# Fitting a helical minibinder to a universal stress protein

A strand histidine, with leucine, valine and methionine nearby, marks the site studied here on a universal stress protein from Gammaproteobacteria. The binder is a 70-residue helical minibinder. Nothing is assayed: every structure and every effect on binding is a model's prediction.

Target sequence: MAIYQHILVAIDLHPTCDEIILKRAHELATMNNATLSAIHAVEHINAYGVAQAYPAVMDLEGEMCAEARKQLAELSSKFSIPADRQYVEVGSPKVVILDKLKKLKSDLIIIGSHGRHGIGILFGSTASAVIHHLTCDALVIKIPDHKIT

Starting binder: SERELIITMIRRLERFAKKDIALMLAHLKEQAGKLSPEELLELFRRYLRNMPDIFKQVFDYFSRRIGYNN

This is the structural model for those sequences.
Amino acid sequence: MAIYQHILVAIDLHPTCDEIILKRAHELATMNNATLSAIHAVEHINAYGVAQAYPAVMDLEGEMCAEARKQLAELSSKFSIPADRQYVEVGSPKVVILDKLKKLKSDLIIIGSHGRHGIGILFGSTASAVIHHLTCDALVIKIPDHKIT
Amino acid sequence: SERELIITMIRRLERFAKKDIALMLAHLKEQAGKLSPEELLELFRRYLRNMPDIFKQVFDYFSRRIGYNN
């Protein structure tokens, strides 16, 4: 009997840790015959007040998004996540993740822990608020320190 | 690598850096081969005090991607 039907995995686009997280997410999705979607949050760049002095800054957010989409696509293709289930969203991780979970009706969020002083995208002062507002199960995948190089 | 991601961040910021900030970014690039990623980000954080907020916004994004926190 499948426990999960719609799994969302949050990816930081870290140089070395994302494949471990995605491999586990892929295994769980396969075991449950679930859809798997991936999401990355890109920081909003507020160009107000500086654009006159720094015109090139107007393109910066868009360029960061384009790069993130390319990196997420390359990574996701290794785990059979099609383009229409790959999401790059502008905003804080908390807002972006909670909104997507609601829109996709996800029943599991998977996040990695690879931070030096905490857990990657969701743990720290902001991460507690995300956990408090979740309407589905969460799985935290701890990345051993020897795999962060 | 984490070092390569930090260098990518620095190169992106150089496109709109003015003279003093450009010199600080050049110094950070010079140190990139000598410092650990953590030491390099800590040095960068000290330089942020003398930069417009847009530099901090980009720094925060890339720092989050590698798990560097306060």
């Amino acid at each position: 009997m499948a426990i999960y039907q719609h799994i969302l995995v949050a990816i930081d686009l870290h140089p070395t840790c994302d494949e471990i997280i995605l491999k586990r997410a892929h295994e769980l999705a396969t075991m449950n015959n679930a859809t798997l979607s991936a999401i990355h949050a890109v920081e909003h760049i507020n160009a107000y007040g500086v654009a006159q002095a720094y015109p090139a800054v107007m393109d910066l957010e868009g360029e960061m998004c384009a790069e993130a989409r390319k990196q997420l696509a390359e990574l996701s293709s290794k785990f059979s996540i099609p383009a229409d289930r790959q999401y790059v969203e502008v905003g804080s991780p908390k807002v972006v993740i909670l909104d997507k979970l609601k829109k996709l009706k996800s029943d599991l969020i998977i996040i990695g822990s690879h931070g030096r002083h905490g857990i990657g995208i969701l743990f720290g002062s902001t991460a507690s608020a995300v956990i408090h507002h979740l309407t589905c199960d969460a799985l935290v995948i701890k990345i051993p320190d020897h795999k962060i190089t | 690598s984490e070092r390569e991601l930090i260098i990518t961040m620095i190169r992106r910021l150089e496109r709109f850096a003015k003279k003093d900030i450009a010199l600080m970014l050049a110094h950070l690039k010079e140190q990139a081969g000598k410092l650990s990623p953590e030491e390099l980000l800590e040095l960068f954080r000290r330089y942020l005090r003398n930069m417009p907020d847009i530099f901090k916004q980009v720094f925060d994004y890339f720092s989050r991607r590698i798990g560097y926190n306060n």

That histidine, target H40, meets Y61 and R65 from helix 4 of the binder. Binder helix 1 reaches target H14 and P15 near one end and L60 and E63 near the other. Each variant is built on the running best, initially the starting design.

## 1. E38->D + Y61->H + I66->L

Binder E38 forms a salt bridge with target R116, and I66 contacts target H14 and R116. Y61 hydrogen-bonds to target H40 and lies against V42, E43 and M64.

This variant's predicted affinity is far lower than that of the running best. No reliable pose emerges, so its contacts are unknown. Histidine may be too short to replace the tyrosine, but the three substitutions cannot be separated.

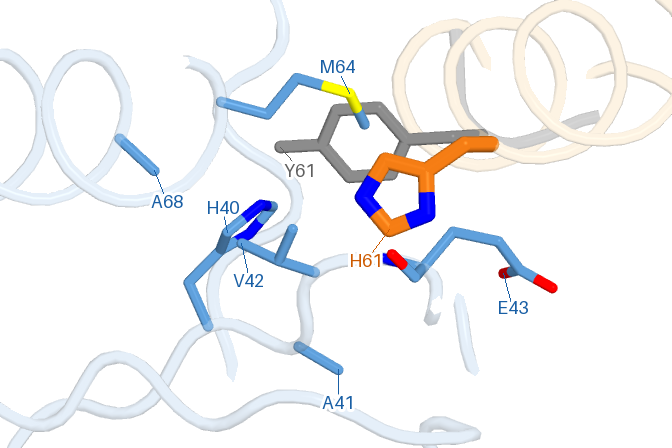
Y61->H laid onto the earlier design's pose near target H40, V42, E43 and M64, with the old side chain gray, the new one orange and target residues blue. Here and below, any dashes link polar atoms that lie close in one sampled model; the text goes by what most predictions agree on, which may be fewer bonds.

## 2. F16->M

Binder F16, on helix 1, rests against target Y54 and L60.

F16->M leaves predicted binding essentially unchanged and is not kept. Methionine touches target V57 and L60, while binder I54 trades target I45 for V50 and Y54. A flexible hydrophobic side chain apparently can stand in for the ring.

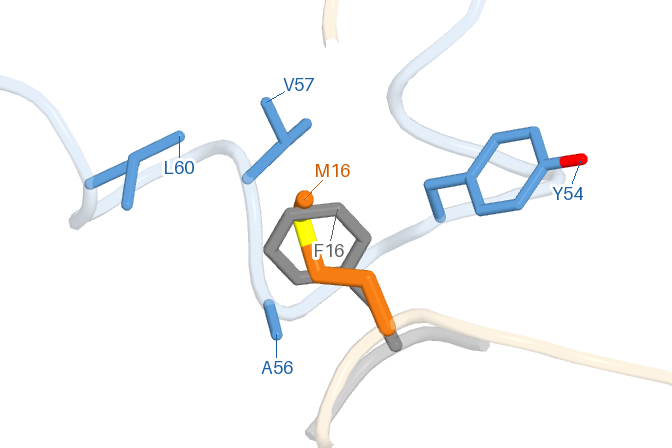
F16->M with target Y54, A56, V57 and L60.

## 3. R12->I

Binder R12, on helix 1, only grazes target E63, M64 and E67.

The R12->I change seems to help predicted binding, and this variant becomes the running best. Isoleucine settles against target E67 and the pose shifts. Binder T8 gains target E67 and F16 gains A56 and D59, while binder E2 releases H14 and R116. A compact, branched side chain probably lets helix 1 sit better against the target helix.

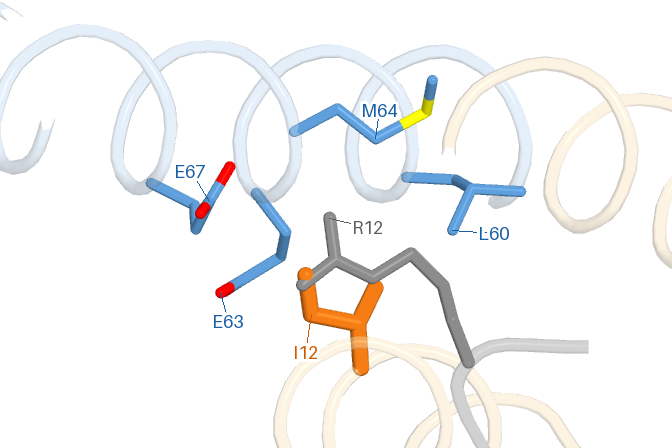
R12->I with target L60, E63, M64 and E67.

## 4. E2->R + K18->E + F62->Y

Binder E2 now touches target P15 and T149, loop residue K18 has no lasting partner, and F62 on helix 4 leans on target E67.

Once these substitutions are introduced, the binder is predicted to be neither tighter nor weaker, and the running best stands. R2 retains target P15, E18 stays free, and Y62 adds a hydrogen bond to target E67. That bond brings no evident net gain in this combination.

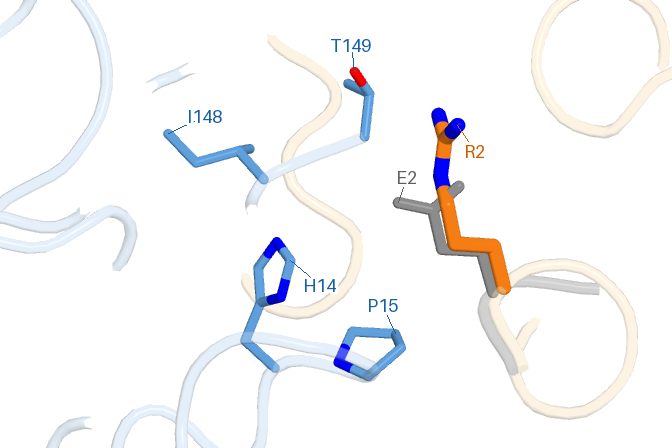
E2->R with target H14, P15, I148 and T149.

## 5. R65->M

Binder R65 lies along target L13 and H40, hydrogen-bonds to the L13 backbone and forms a salt bridge with E67.

The prediction for R65->M in the binder is much weaker binding, so it is dropped. Methionine keeps only nonpolar contact with target L13. The pose shifts, and helix 1 loses contacts with target P15 and E63. Length alone seems insufficient: the charged, hydrogen-bonding tip of arginine likely holds the binder in register.

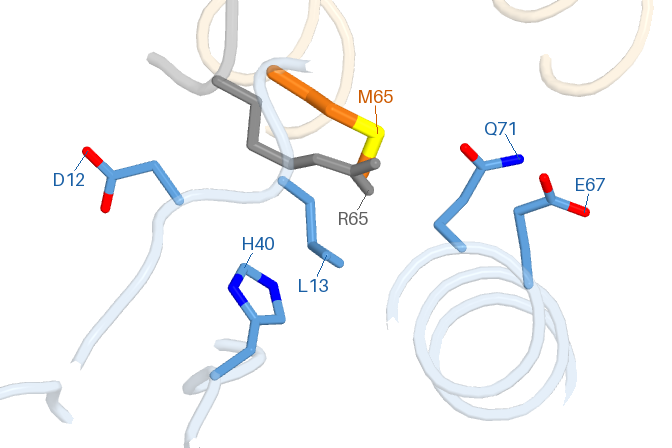
R65->M with target D12, L13, H40, E67 and Q71.

## 6. F16->Y + Y61->V + G67->L

Binder F16 covers target A56, D59, L60 and E63, and Y61 sits among target H40, V42, E43 and M64. Binder G67, just past helix 4, brushes target H14 and I119.

Computed affinity falls far below that of the running best, and the variant is discarded. It cannot be placed on the target with confidence. Valine lacks tyrosine's reach and hydroxyl, a plausible cause, though either other substitution could contribute.

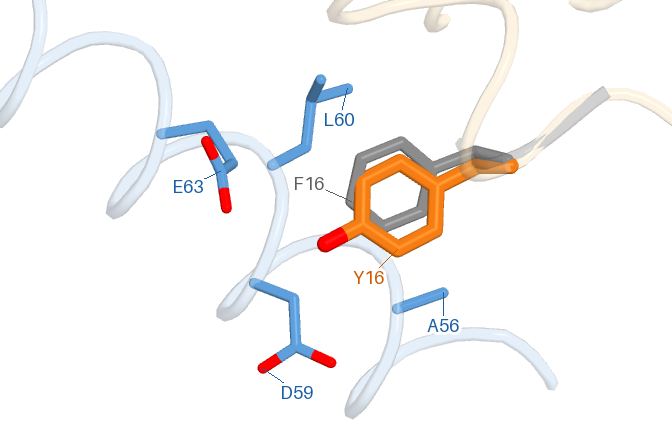
F16->Y laid onto the earlier design's pose, with target A56, D59, L60 and E63.

## 7. L13->F + F16->A + R65->D

Binder L13 skims target L60, F16 covers the patch around that leucine, and R65 links target L13, H40 and E67.

The combination greatly weakens modelled binding and is not kept. In a shifted pose, F13 finds no stable partner, A16 touches target A56, V57 and L60, and D65 meets target H14. Aspartate cannot replace arginine's bridge to a glutamate, which fits variant 5, although losing the F16 ring may also cost.

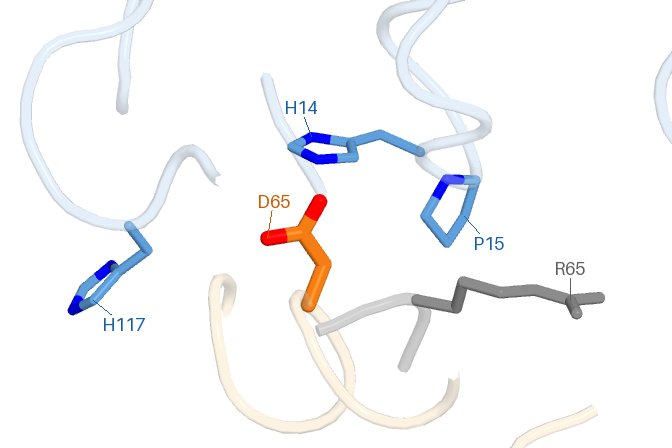
R65->D with target H14, P15 and H117, the old binder laid onto the new pose.

## 8. R11->K

Binder R11, on helix 1, makes no persistent contact with the target.

The R11->K change seems to do nothing to predicted binding, and R11 stays. Lysine is equally unengaged, as might be expected of a swap that preserves charge outside the interface.

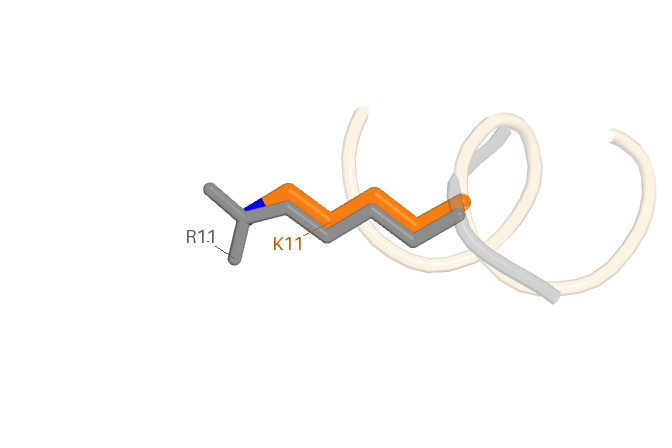
R11->K, with no target residue close enough to draw.

## 9. E2->Q + L5->F + R64->L

Binder E2 and L5 both touch target P15, with E2 also reaching T149. On helix 4, R64 forms a salt bridge with target E43.

With these substitutions in place, the design becomes a much weaker binder in the model and is set aside. Q2 and F5 lose their hold, L64 only brushes target H14, H117 and I119, and the shifted pose takes binder Y61 off target H40 and E43. That displacement may explain the loss, but no single substitution can be blamed.

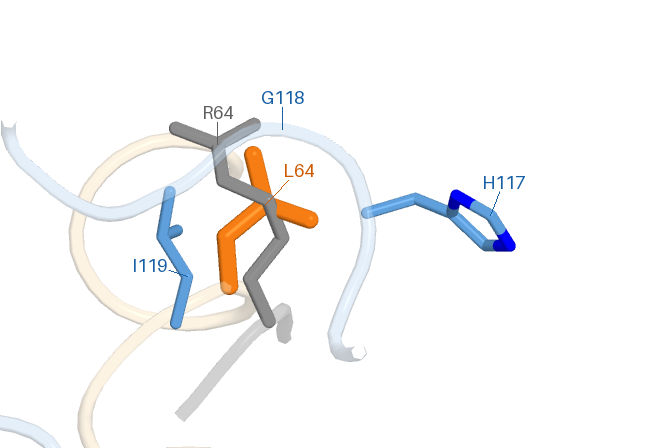
R64->L with target H117, G118 and I119, the old binder laid onto the new pose.

## 10. T8->A + L13->F + Y68->R

On binder helix 1, T8 rests on target E67 and L13 grazes target L60. Y68, in the binder's tail, has no regular partner.

For this trio the prediction is weaker binding, so the running best stands. A8 hardly reaches target E67, and neither F13 nor R68 engages the target. The diminished contact at position 8 is one possible cause; added bulk at position 13 is another.

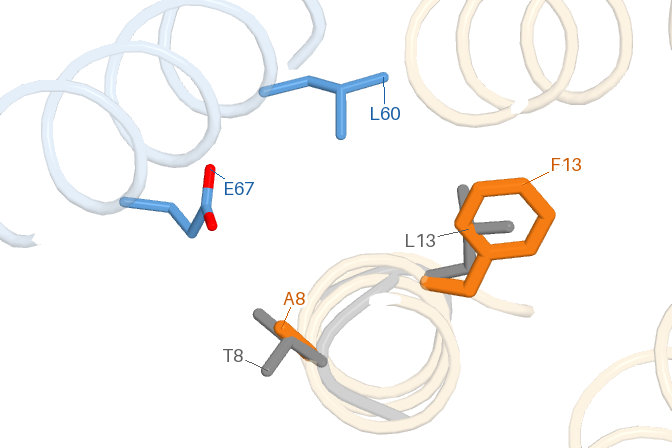
T8->A + L13->F with target L60 and E67.

## 11. E2->R + I54->T + F62->Y

Binder E2 touches target P15 and T149. On helix 4, I54 lies against target I45 and V50, and F62 against target E67.

This variant's predicted affinity is higher, and it becomes the running best. R2 keeps target P15, T54 keeps I45 without V50, and Y62 hydrogen-bonds to E67. Variant 4 shares E2->R + F62->Y without a gain, hinting that the smaller, more polar threonine matters. However, that variant also carries K18->E, so I54->T is not isolated.

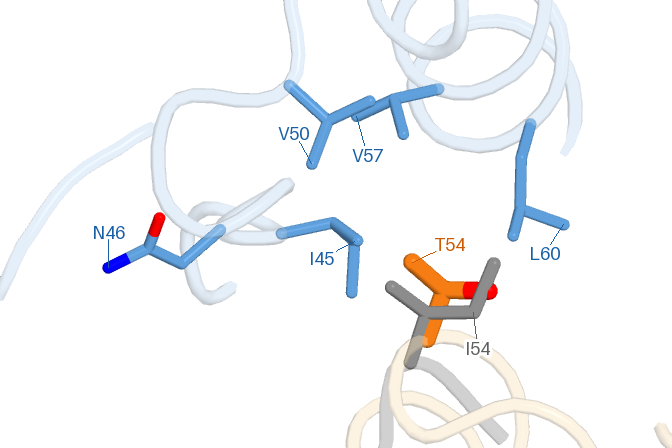
I54->T with target I45, N46, V50, V57 and L60.

## 12. S1->N + F16->A + I66->H

Binder S1 just reaches target P15, F16 lies over target D59, L60 and E63, and the I66 backbone hydrogen-bonds to target H14.

These substitutions sharply weaken predicted binding and are dropped. N1 is unengaged, while A16 and H66 only skim target A56 and H14, respectively. Binder R2, L5 and T8 also lose their contacts. Removing the ring may loosen helix 1, though the lost bond at position 66 could matter too.

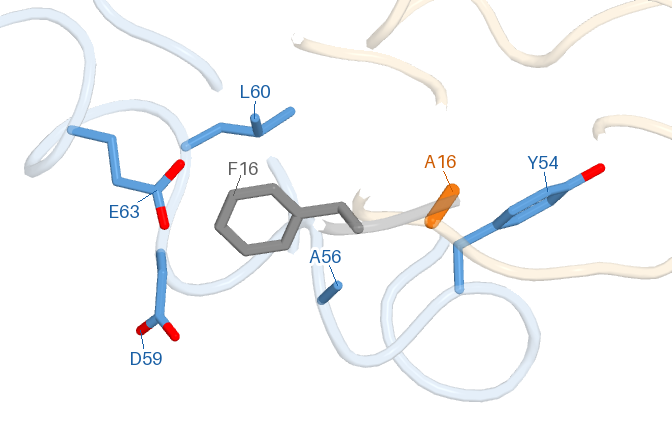
F16->A with target Y54, A56, D59, L60 and E63.

## 13. S63->A

Binder S63 sits on helix 4 but has no consistent target partner.

The S63->A change seems to make no difference to computed binding and is not carried forward. Alanine also stays clear of the target, suggesting that the serine hydroxyl is dispensable.

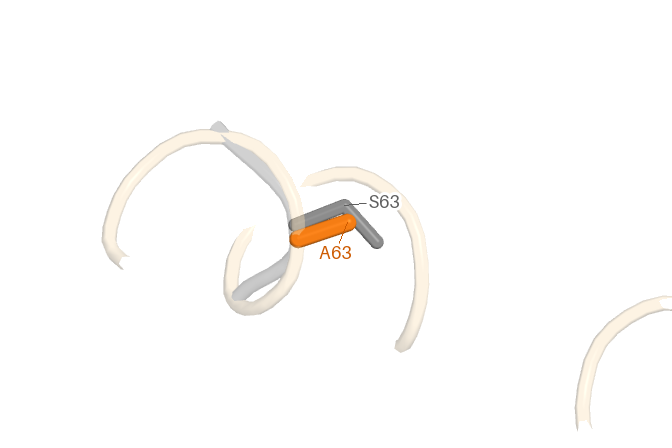
S63->A, with no target residue near enough to show.

## 14. R46->K

Binder R46, on helix 3, does not engage the target in any sustained way.

Once R46->K is introduced, the binder is expected to be neither tighter nor weaker, so R46 remains. Lysine keeps the charge and gains no contact, which probably explains the indifference.

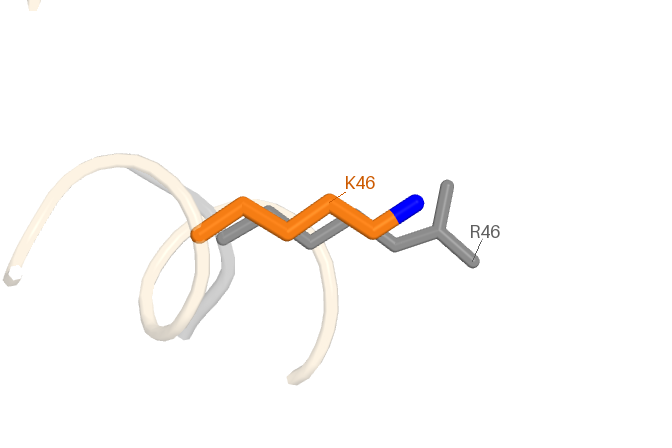
R46->K, with no target residue within drawing range.

## 15. R64->K

Binder R64 lies against target E43 and forms a salt bridge with it.

In the model, R64->K leaves binding about as it is, and the running best is unchanged. Lysine only grazes target E43, and binder I12 loses its contact with target E63. The bridge therefore appears to contribute little, perhaps because water competes for both charges.

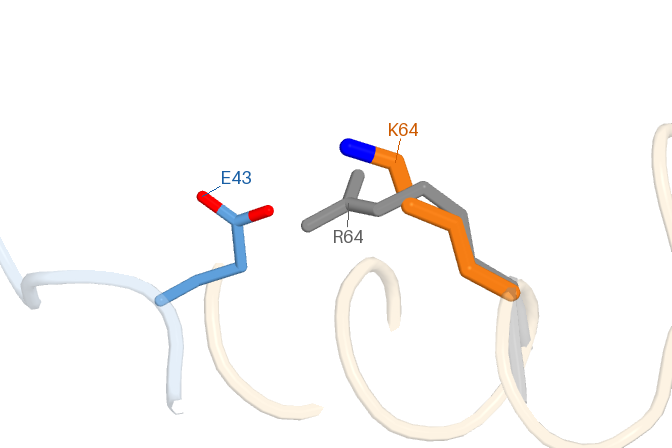
R64->K with target E43.

## 16. I12->R

Binder I12 rests against target E63 and E67; this substitution restores the starting residue.

The variant's predicted affinity is far lower than that of the running best, so isoleucine stays. Arginine reaches target L60 and M64 and forms a salt bridge with E67. However, binder T8 loses target E67, and F16 loses D59 and E63 while gaining A56. In line with variant 3, the long side chain seems to disturb the seating of helix 1 by more than a salt bridge repays.

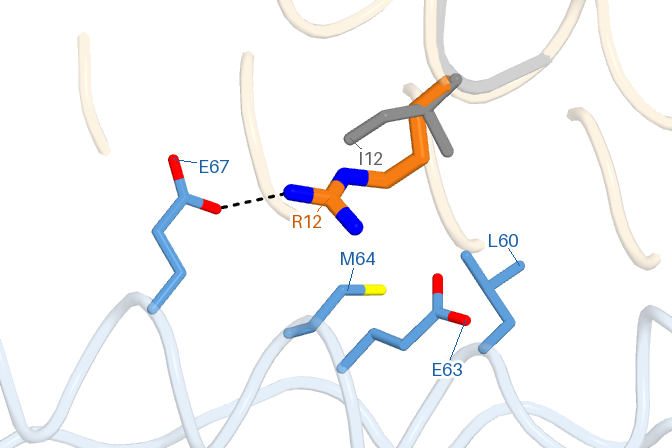
I12->R with target L60, E63, M64 and E67, the old binder laid onto the new pose.

## The resulting design

The overall best is variant 11, carrying E2->R + R12->I + I54->T + F62->Y. It is predicted to bind far better than the start, and its interface is modelled with confidence.

Final binder: SRRELIITMIRILERFAKKDIALMLAHLKEQAGKLSPEELLELFRRYLRNMPDTFKQVFDYYSRRIGYNN

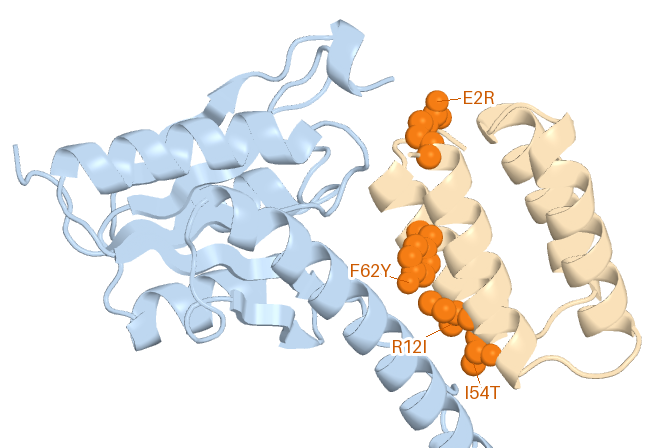
The whole final complex, with the target pale blue, the binder pale orange and side chains that differ from the start as orange spheres.

## What this target wants from a binder

On binder helix 4, the predictions favor arginine at 65, which joins the backbone of target L13 to E67 in a way methionine cannot. They also appear to favor tyrosine at 61 against target H40, although it is only replaced alongside other residues. Threonine at 54 beside target I45, tyrosine at 62 bonded to target E67 and, on helix 1, arginine at 2 are favored as a set. Binder D53, Q57 and V58 add contacts whose importance is untested.

On helix 1, the predictions favor compact, hydrophobic isoleucine at 12, even though it faces glutamates, whose carbon stems offer a surface for packing. Position 16 seems to suit a sizeable nonpolar side chain over target L60: phenylalanine or, in the starting background, methionine. Binder L5, T8 and R15 complete this face against target P15, E67 and E63, respectively.

The clearest things to avoid are arginine at 12 and the loss of arginine at 65. Alanine at 16 and smaller residues at 61 are suspect, since they occur only in combinations predicted to bind much more weakly. Conservative substitutions at 11, 46, 63 and 64 are tolerated but offer no predicted gain.